The binder covered a patch of an alpha/beta hydrolase from the Patescibacteria group, made up of an exposed beta strand, the helices on either side of it and several neighboring loops.

Target sequence: MKNLLLLHGSYGDPNKNWYQYIGVKAQEKGYSVNIPRLPYIDKLDFDETFNFLFDQRFITNETTVIGHSSGAAYILGILQRLPKDIIIQKAILVAGFVDADLTERLFQEVPKEHYYKLFPKKWNWEKIKTSCRKFVIVQSVNDPYIQMRHAKTLEEKLNGELVILPGALHFSVNAGGKRFKEFPELLRYI

Starting minibinder, 63 residues: MVVLIKWEPNGYETYTIQFLPEEEVKKLKKGSIIKANGKLYLVKSVKQIGEDRYVVDAELLSS

Folding the sequences together gives this model.
């Protein structure tokens, strides 16, 4: 059975933004959908959370995963760690990033050091790329937190499909208001 | 009807999304059993949050 796993951002939860909108639309398309509440980034234990997702079978060869912001960065860590016999179908990285060289605007809301837990000493891009059949990189031109260079790095390292939205801010209700309770532009990728 | 099954595997509050027929949702109450994705969920409470959308607090019985 094809399944969809949706991973929220640093201080998010499953009920925020467009997550439920996408979840419902994916269920209508026949996905088994799960949206777990992850620990806040300052309390994240990568290994414990990975083991939970894997043991629950939320990550299988049939999985499409969507991550928003730090949730997208977490997907890279997940893929780097998958056993060799697990190759997921698709990873959709919304406002993703690859290191803590982010904007001062973001660090006014979340201390920079809290993001260090998301990053290994060195990314194994070949392992990440071969653990997933297709990558979709979704970035907004006017994102106040995440610079375009992160999306470009993801596109290049993962041979991903780059999707640019000119005015989607951070794809969040906090940054852009109620319109981000929906995300119709993602529907064609799920 | 959209049913958001809220359960807590290993302490991680998780929303599992299911589409259930209206006639089945109307019968849901504390003590009901929902079968989804090979799992059995014991309903602890039911709350309507929209015209066709419900949140169900549940506990896993088996998988």
């Amino acid at each position: 059975m094809k399944n969809l796993l949706l991973l929220h951002g640093s201080y998010g939860d499953p009920n925020k933004n467009w997550y439920q909108y996408i979840g419902v639309k994916a269920q209508e398309k026949g996905y088994s959908v799960n949206i777990p509440r992850l620990p806040y980034i300052d309390k994240l234990d990568f290994d414990e959370t990975f083991n939970f997702l894997f043991d629950q079978r939320f990550i299988t060869n049939e999985t499409t995963v969507i991550g928003h912001s730090s949730g997208a960065a977490y997907i890279l860590g997940i893929l780097q760690r998958l056993p060799k016999d697990i190759i997921i179908q698709k990873a959709i990285l919304v406002a993703g990033f690859v290191d803590a060289d982010l904007t001062e605007r973001l660090f006014q809301e979340v201390p920079k050091e809290h993001y260090y837990k998301l990053f290994p000493k060195k990314w194994n891009w070949e392992k990440i790329k071969t653990s997933c059949r297709k990558f979709v990189i979704v970035q907004s031109v006017n994102d106040p937190y995440i610079q375009m260079r992160h999306a470009k790095t993801l596109e290049e390292k993962l041979n991903g499909e780059l999707v640019i939205l000119p005015g989607a801010l951070h794809f969040s209700v906090n940054a852009g208001g109620k319109r981000f309770k929906e995300f119709p532009e993602l529907l064609r990728y799920i | 009807m959209v049913v958001l099954i809220k359960w807590e595997p290993n302490g991680y509050e998780t929303y599992t999304i299911q589409f259930l027929p209206e006639e089945e949702v109307k019968k849901l109450k504390k003590g009901s059993i929902i079968k989804a994705n090979g799992k059995l969920y014991l309903v602890k409470s039911v709350k309507q949050i929209g015209e066709d959308r419900y949140v169900v607090d549940a506990e896993l019985l088996s998988s």

The structures and binding effects described here were computed, so they are plausible estimates and not measurements.

In the starting model, the binder's second strand lay along the target's strand, with binder Glu13, Tyr15 and Ile17 making backbone hydrogen bonds to target Arg37, Ile35 and Val33, respectively. On one side, binder Trp7, Tyr12 and Thr14 met a patch containing target Phe52 and Phe58. On the other, binder Val2, Ile17 and Phe19 met the helix bearing target Val24 and Gln27. Each step applied one or more swaps to the running best binder.

The first step, T14I, replaced a second-strand threonine that rested against target Pro36 and Phe58. The variant was predicted to bind less avidly than the starting design and was dropped. Isoleucine kept both contacts and also reached target Phe52, while binder Asn10 lost its contact with that ring. The larger side chain may simply have displaced a neighbor.

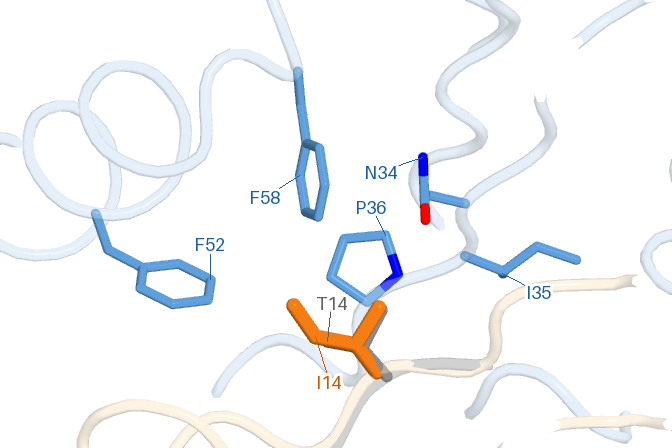
T14I near target Pro36, Phe52 and Phe58, with the old side chain in gray, the new one in orange and target residues in blue. These views use one predicted model apiece and draw its polar contacts as dashes; the discussion ignores those that don't recur across predictions.

Next came Q18K, F19I and N37T. In the binder's second strand, Gln18 grazed target Gln27 and Phe19 lay against it, while loop residue Asn37 hydrogen-bonded to target Ser32. When these swaps were modeled, the complex was stabilized, and the variant became the running best. Lys18 still only grazed the target, Ile19 touched both target Gln27 and Glu28, and Thr37 rested on target Ser32. Isoleucine may have fitted the helix better than the ring did, but the three effects could not be separated.

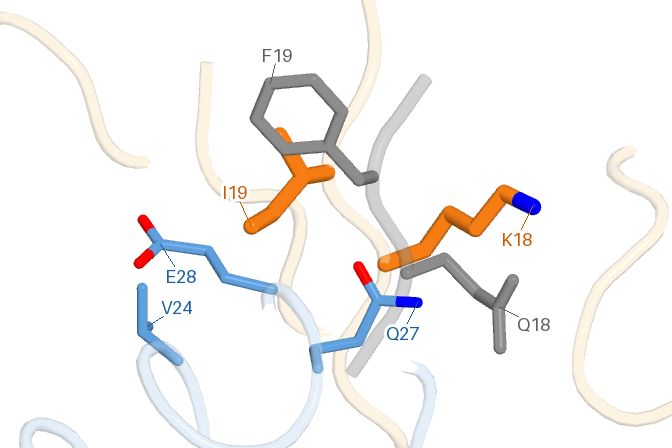
F19I and Q18K beside target Val24, Gln27 and Glu28.

I19L then exchanged the isoleucine lying on target Gln27 and Glu28 for its isomer. The predicted grip neither tightened nor loosened, and Ile19 stayed. Leucine touched the same residues, suggesting that the position of the branch mattered little.

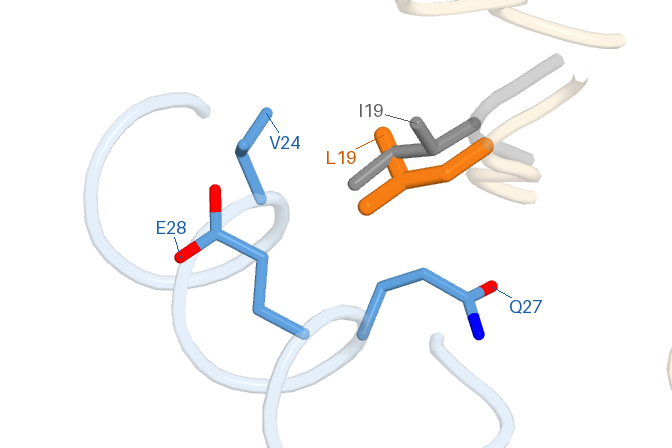
I19L beside target Val24, Gln27 and Glu28.

The following step combined E13P, I17R and R53Y. Besides their backbone pairing, binder Glu13 formed a salt bridge with target Arg37, and binder Ile17 nestled against target Gly23, Val24 and Val33. Arg53, in the binder's fifth strand, hydrogen-bonded to target Gln20. The variant was expected to bind far less avidly than the running best and was discarded. It could not be placed reliably on the target. Proline lacks the amide hydrogen used in strand pairing, and arginine brings bulk and charge to a nonpolar site, so either could have contributed, as could the loss of Arg53.

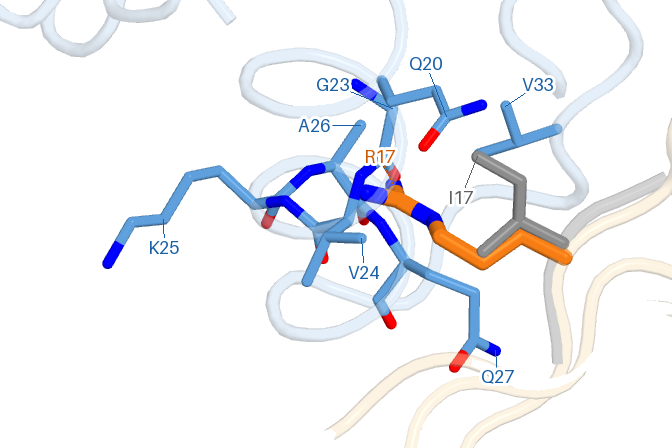
I17R, overlaid on the earlier design's pose, near target Gly23, Val24 and Val33.

P9A replaced a first-strand proline that sat against target Phe52 and Gln56. With alanine there, the modeled complex was stabilized, and the swap was kept. Ala9 only brushed those residues, and binder Asn10 lost its contacts with both. However, binder Trp7 now reached target Gln56, and binder Tyr12 and Lys39 gained hydrogen bonds to the target backbone at Thr49 and Gln56, respectively. Removing the rigid ring probably let the surrounding residues settle closer.

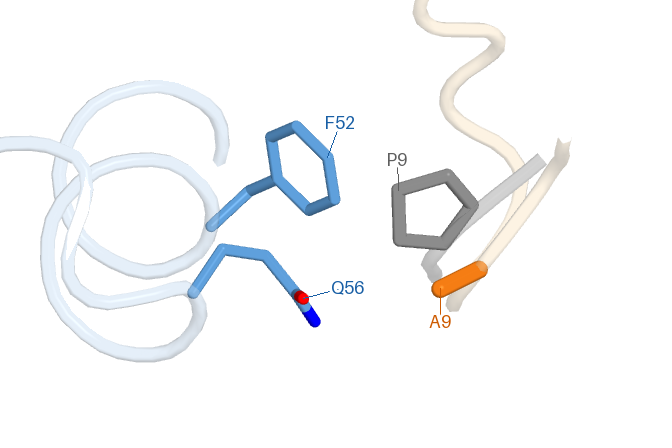
P9A beside target Phe52 and Gln56.

A9V, T37M and R53H were tried together. Binder Ala9 had been skimming target Phe52 and Gln56, Thr37 touching target Ser32, and Arg53 bonding to target Gln20. The computed grip loosened, so none was retained. Val9 and Met37 made much the same contacts as their predecessors, whereas His53 had no lasting partner. Histidine was perhaps too short to reach target Gln20, though added bulk at the other positions may also have mattered.

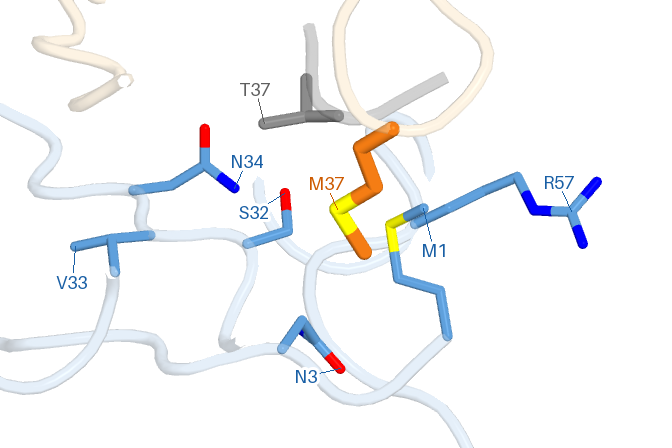
T37M near target Met1, Ser32 and Asn34.

Another step joined L4S, Y15P and I17V. Leu4, in the binder's first strand, leaned on target Gln20. Binder Tyr15 touched target Pro14 and hydrogen-bonded to target Asn15 and Ile35, while binder Ile17 occupied the site at target Gly23, Val24 and Val33. Predicted binding was far less avid than for the running best, and the variant was set aside. No dependable arrangement of the complex emerged. Proline would remove a backbone donor in the middle of the paired strand, and the other swaps would shrink nonpolar side chains, so several causes were plausible.

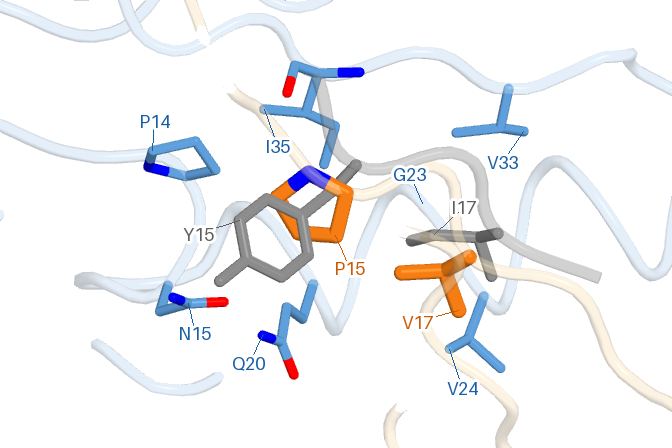
I17V and Y15P, overlaid on the earlier design's pose, near target Pro14, Val24, Val33 and Ile35.

K39Q and L60Y both concerned target Gln56. Lys39, in the binder's fourth strand, bonded to its backbone, and fifth-strand Leu60 lightly touched it. When the pair was modeled, the complex was destabilized, and both were rejected. Gln39 made no steady contact, and Tyr60 remained marginal. Losing the lysine's hydrogen bond was the likelier cause, although that swap was not tested alone.

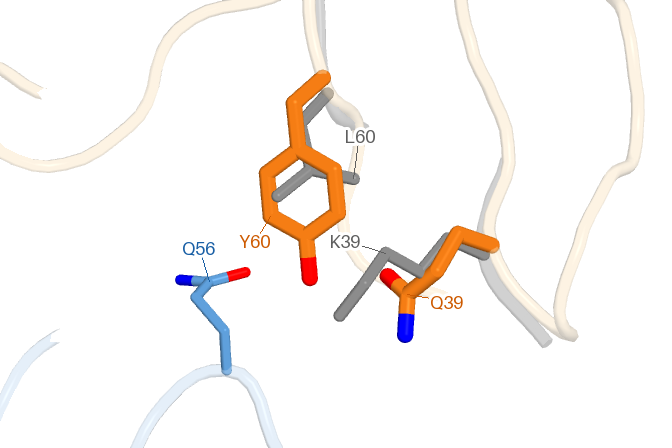
K39Q and L60Y around target Gln56.

Y41F and L61I altered residues in the binder's fourth and fifth strands, neither in steady contact with the target. The predicted grip tightened, and both swaps joined the running best. The new side chains also stayed off the target, but binder Thr37 moved from target Ser32 to touch and hydrogen-bond with target Asn34, which binder Thr14 now touched too. Direct contacts did not explain the gain, which may have reflected a small adjustment of the binder's sheet.

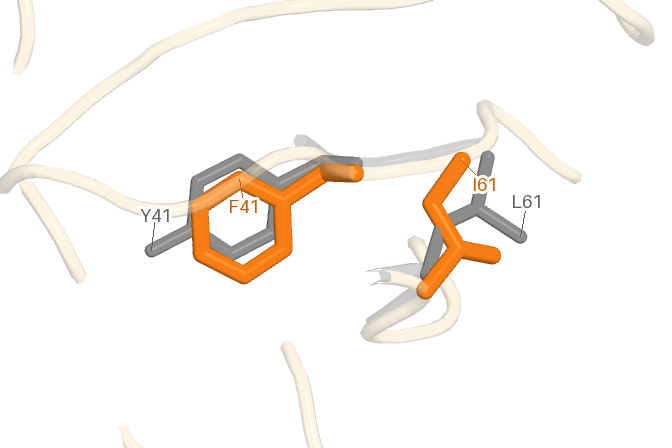
Y41F and L61I, with no target residue close enough to be drawn.

Y15F removed the hydroxyl from the tyrosine that lay on target Pro14 and bonded to target Asn15. The variant was predicted to bind about as well as the running best, which kept Tyr15. Phenylalanine lost the bond to Asn15 but preserved the contact with Pro14 and the backbone pairing with target Ile35. The hydroxyl apparently added little, as often happens when water can replace a polar partner.

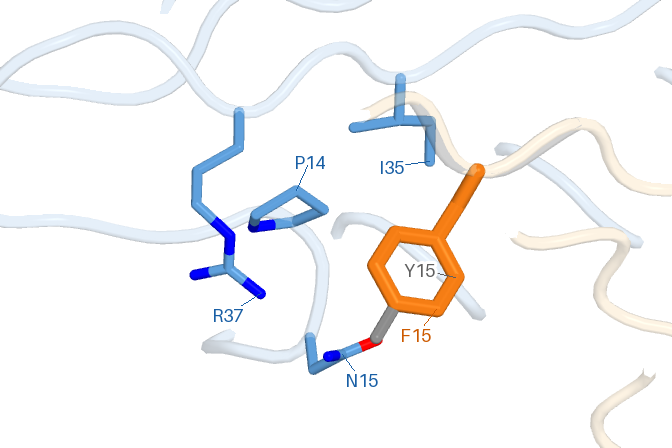
Y15F among target Pro14, Asn15, Ile35 and Arg37.

L4H, I17R and K39E followed. Binder Leu4 had contacted target Gln20, Ile17 had filled the site beside target Val24, and Lys39 had bonded to both the backbone and side chain of target Gln56. In the model, the complex was severely destabilized, and the swaps were abandoned. There was no trustworthy pose to inspect. The recurrence of Arg17 in such a result cast suspicion on it, but His4 also added polarity, and Glu39 could not donate hydrogen bonds as lysine had.

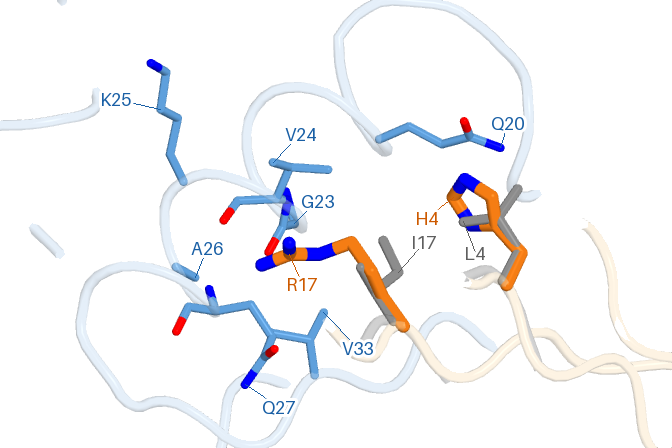
I17R and L4H, overlaid on the earlier design's pose, near target Gln20, Gly23, Val24 and Val33.

I19L was then tried in the updated binder, where Ile19 touched target Gln27 and Glu28 and also bonded to Gln27 through its own backbone. The modeled grip was essentially unchanged, and isoleucine remained. Leucine reproduced all these contacts, again suggesting that either isomer suited the helix.

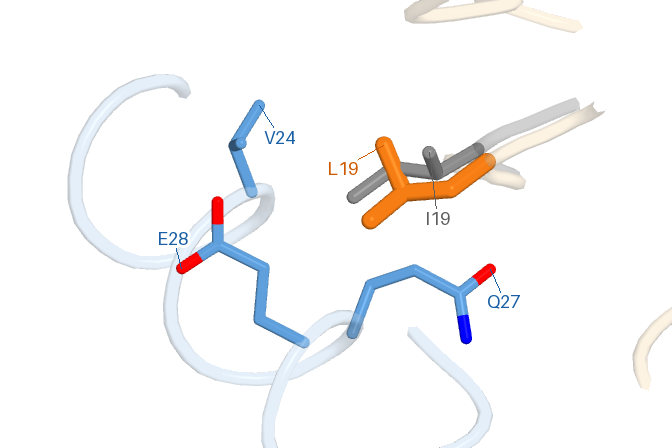
I19L with target Val24, Gln27 and Glu28.

The next step made the swaps Y12V, I19S and K39L. Tyr12, in the binder's second strand, lay against target Pro39, Thr49 and Phe52 and hydrogen-bonded to Thr49. Binder Ile19 covered target Gln27 and Glu28, and binder Lys39 bonded to target Gln56. The variant was expected to bind far less avidly and was not kept. Val12 retained only target Phe52, while Ser19 and Leu39 scarcely reached the target. Binder Thr14 and Thr37 also lost target Asn34, although Thr37 regained target Ser32 and Ile17 picked up target Gln27. Thinning the contacts on both flanks of the paired strand probably accounted for the large loss.

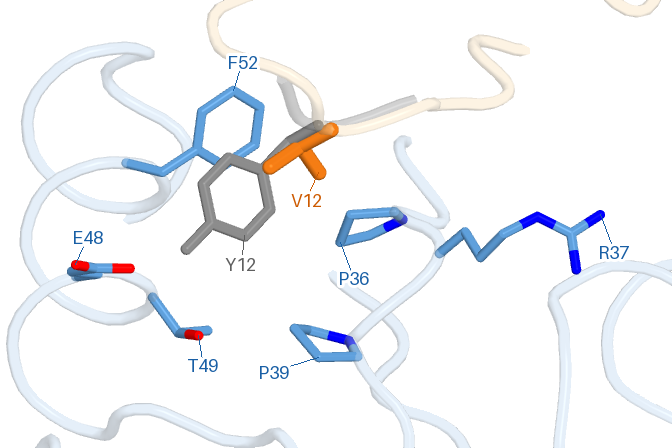
Y12V near target Pro39, Thr49 and Phe52.

Y15F and T16Y changed neighbors in the paired strand, where binder Tyr15 engaged target Pro14, Asn15 and Ile35, and binder Thr16 hydrogen-bonded to target Asn34. When they were modeled, the complex was greatly destabilized, and the running best stood. The variant had no well-defined position on the target. Because Y15F alone had been neutral, T16Y was implicated, by itself or in combination. A large ring may not have fitted where threonine had.

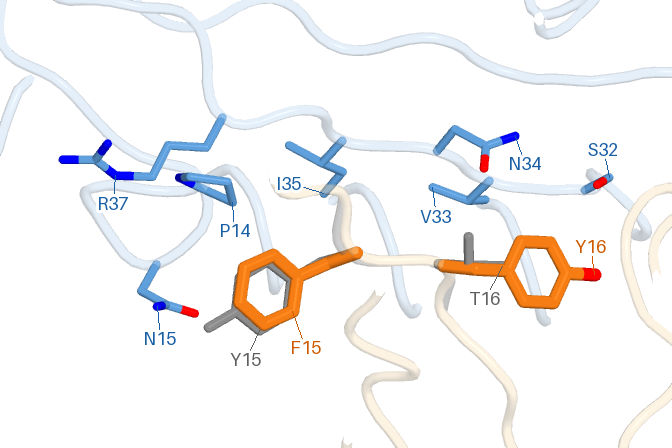
Y15F and T16Y near target Pro14, Asn15, Asn34 and Ile35.

L60F enlarged the fifth-strand leucine that grazed target Gln56. The predicted grip became neither firmer nor weaker, and Leu60 stayed. Phenylalanine made the same glancing contact, presumably lying too far out to matter.

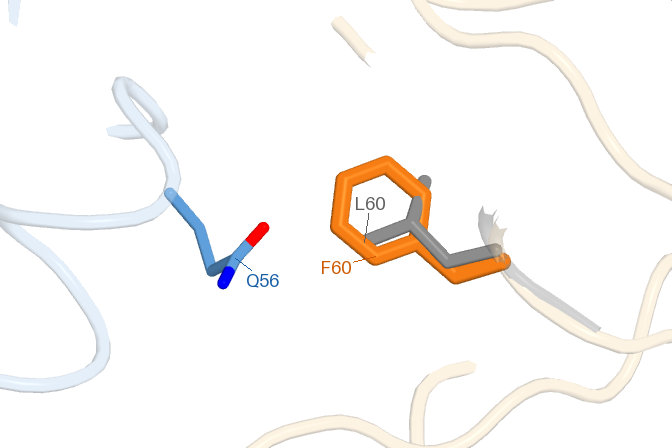
L60F beside target Gln56.

The best design overall carried P9A, Q18K, F19I, N37T, Y41F and L61I. It was predicted to bind far better than the starting design, with a confidently modeled interface.

Final sequence: MVVLIKWEANGYETYTIKILPEEEVKKLKKGSIIKATGKLFLVKSVKQIGEDRYVVDAELISS

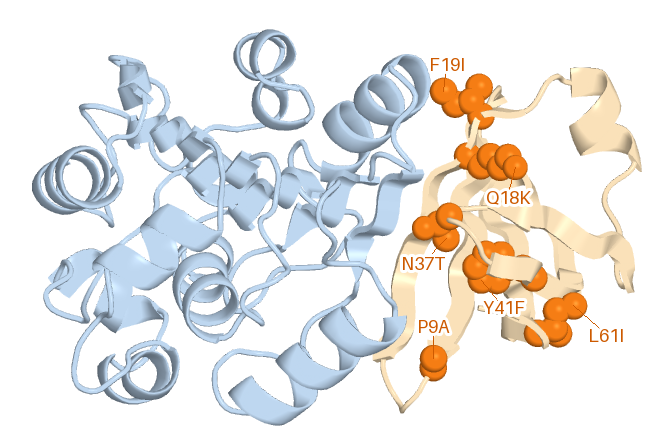
The whole final complex, with the target in pale blue, the binder in pale orange and side chains that differ from the start as orange spheres.

For this target, the predictions favored a binder strand paired through positions 13, 15 and 17 with target Arg37, Ile35 and Val33. Along that strand, the preferred binder had tyrosine at 12 for packing and hydrogen bonding, glutamate at 13 opposite the target's arginine, small threonines at 14 and 16, tyrosine or phenylalanine at 15, nonpolar isoleucine at 17, and isoleucine or leucine at 19. Around it, the favored arrangement included a small alanine at 9, Trp7 against target Phe58, and the long hydrogen-bond donors Lys39 and Arg53 reaching target Gln56 and Gln20.

The predictions argued most directly against isoleucine at binder position 14 and tyrosine at 16. On the less certain evidence of combined swaps, they also disfavored proline in the paired strand, charge at 17, small side chains at 12 and 19, and replacement of the long donors at 39 and 53.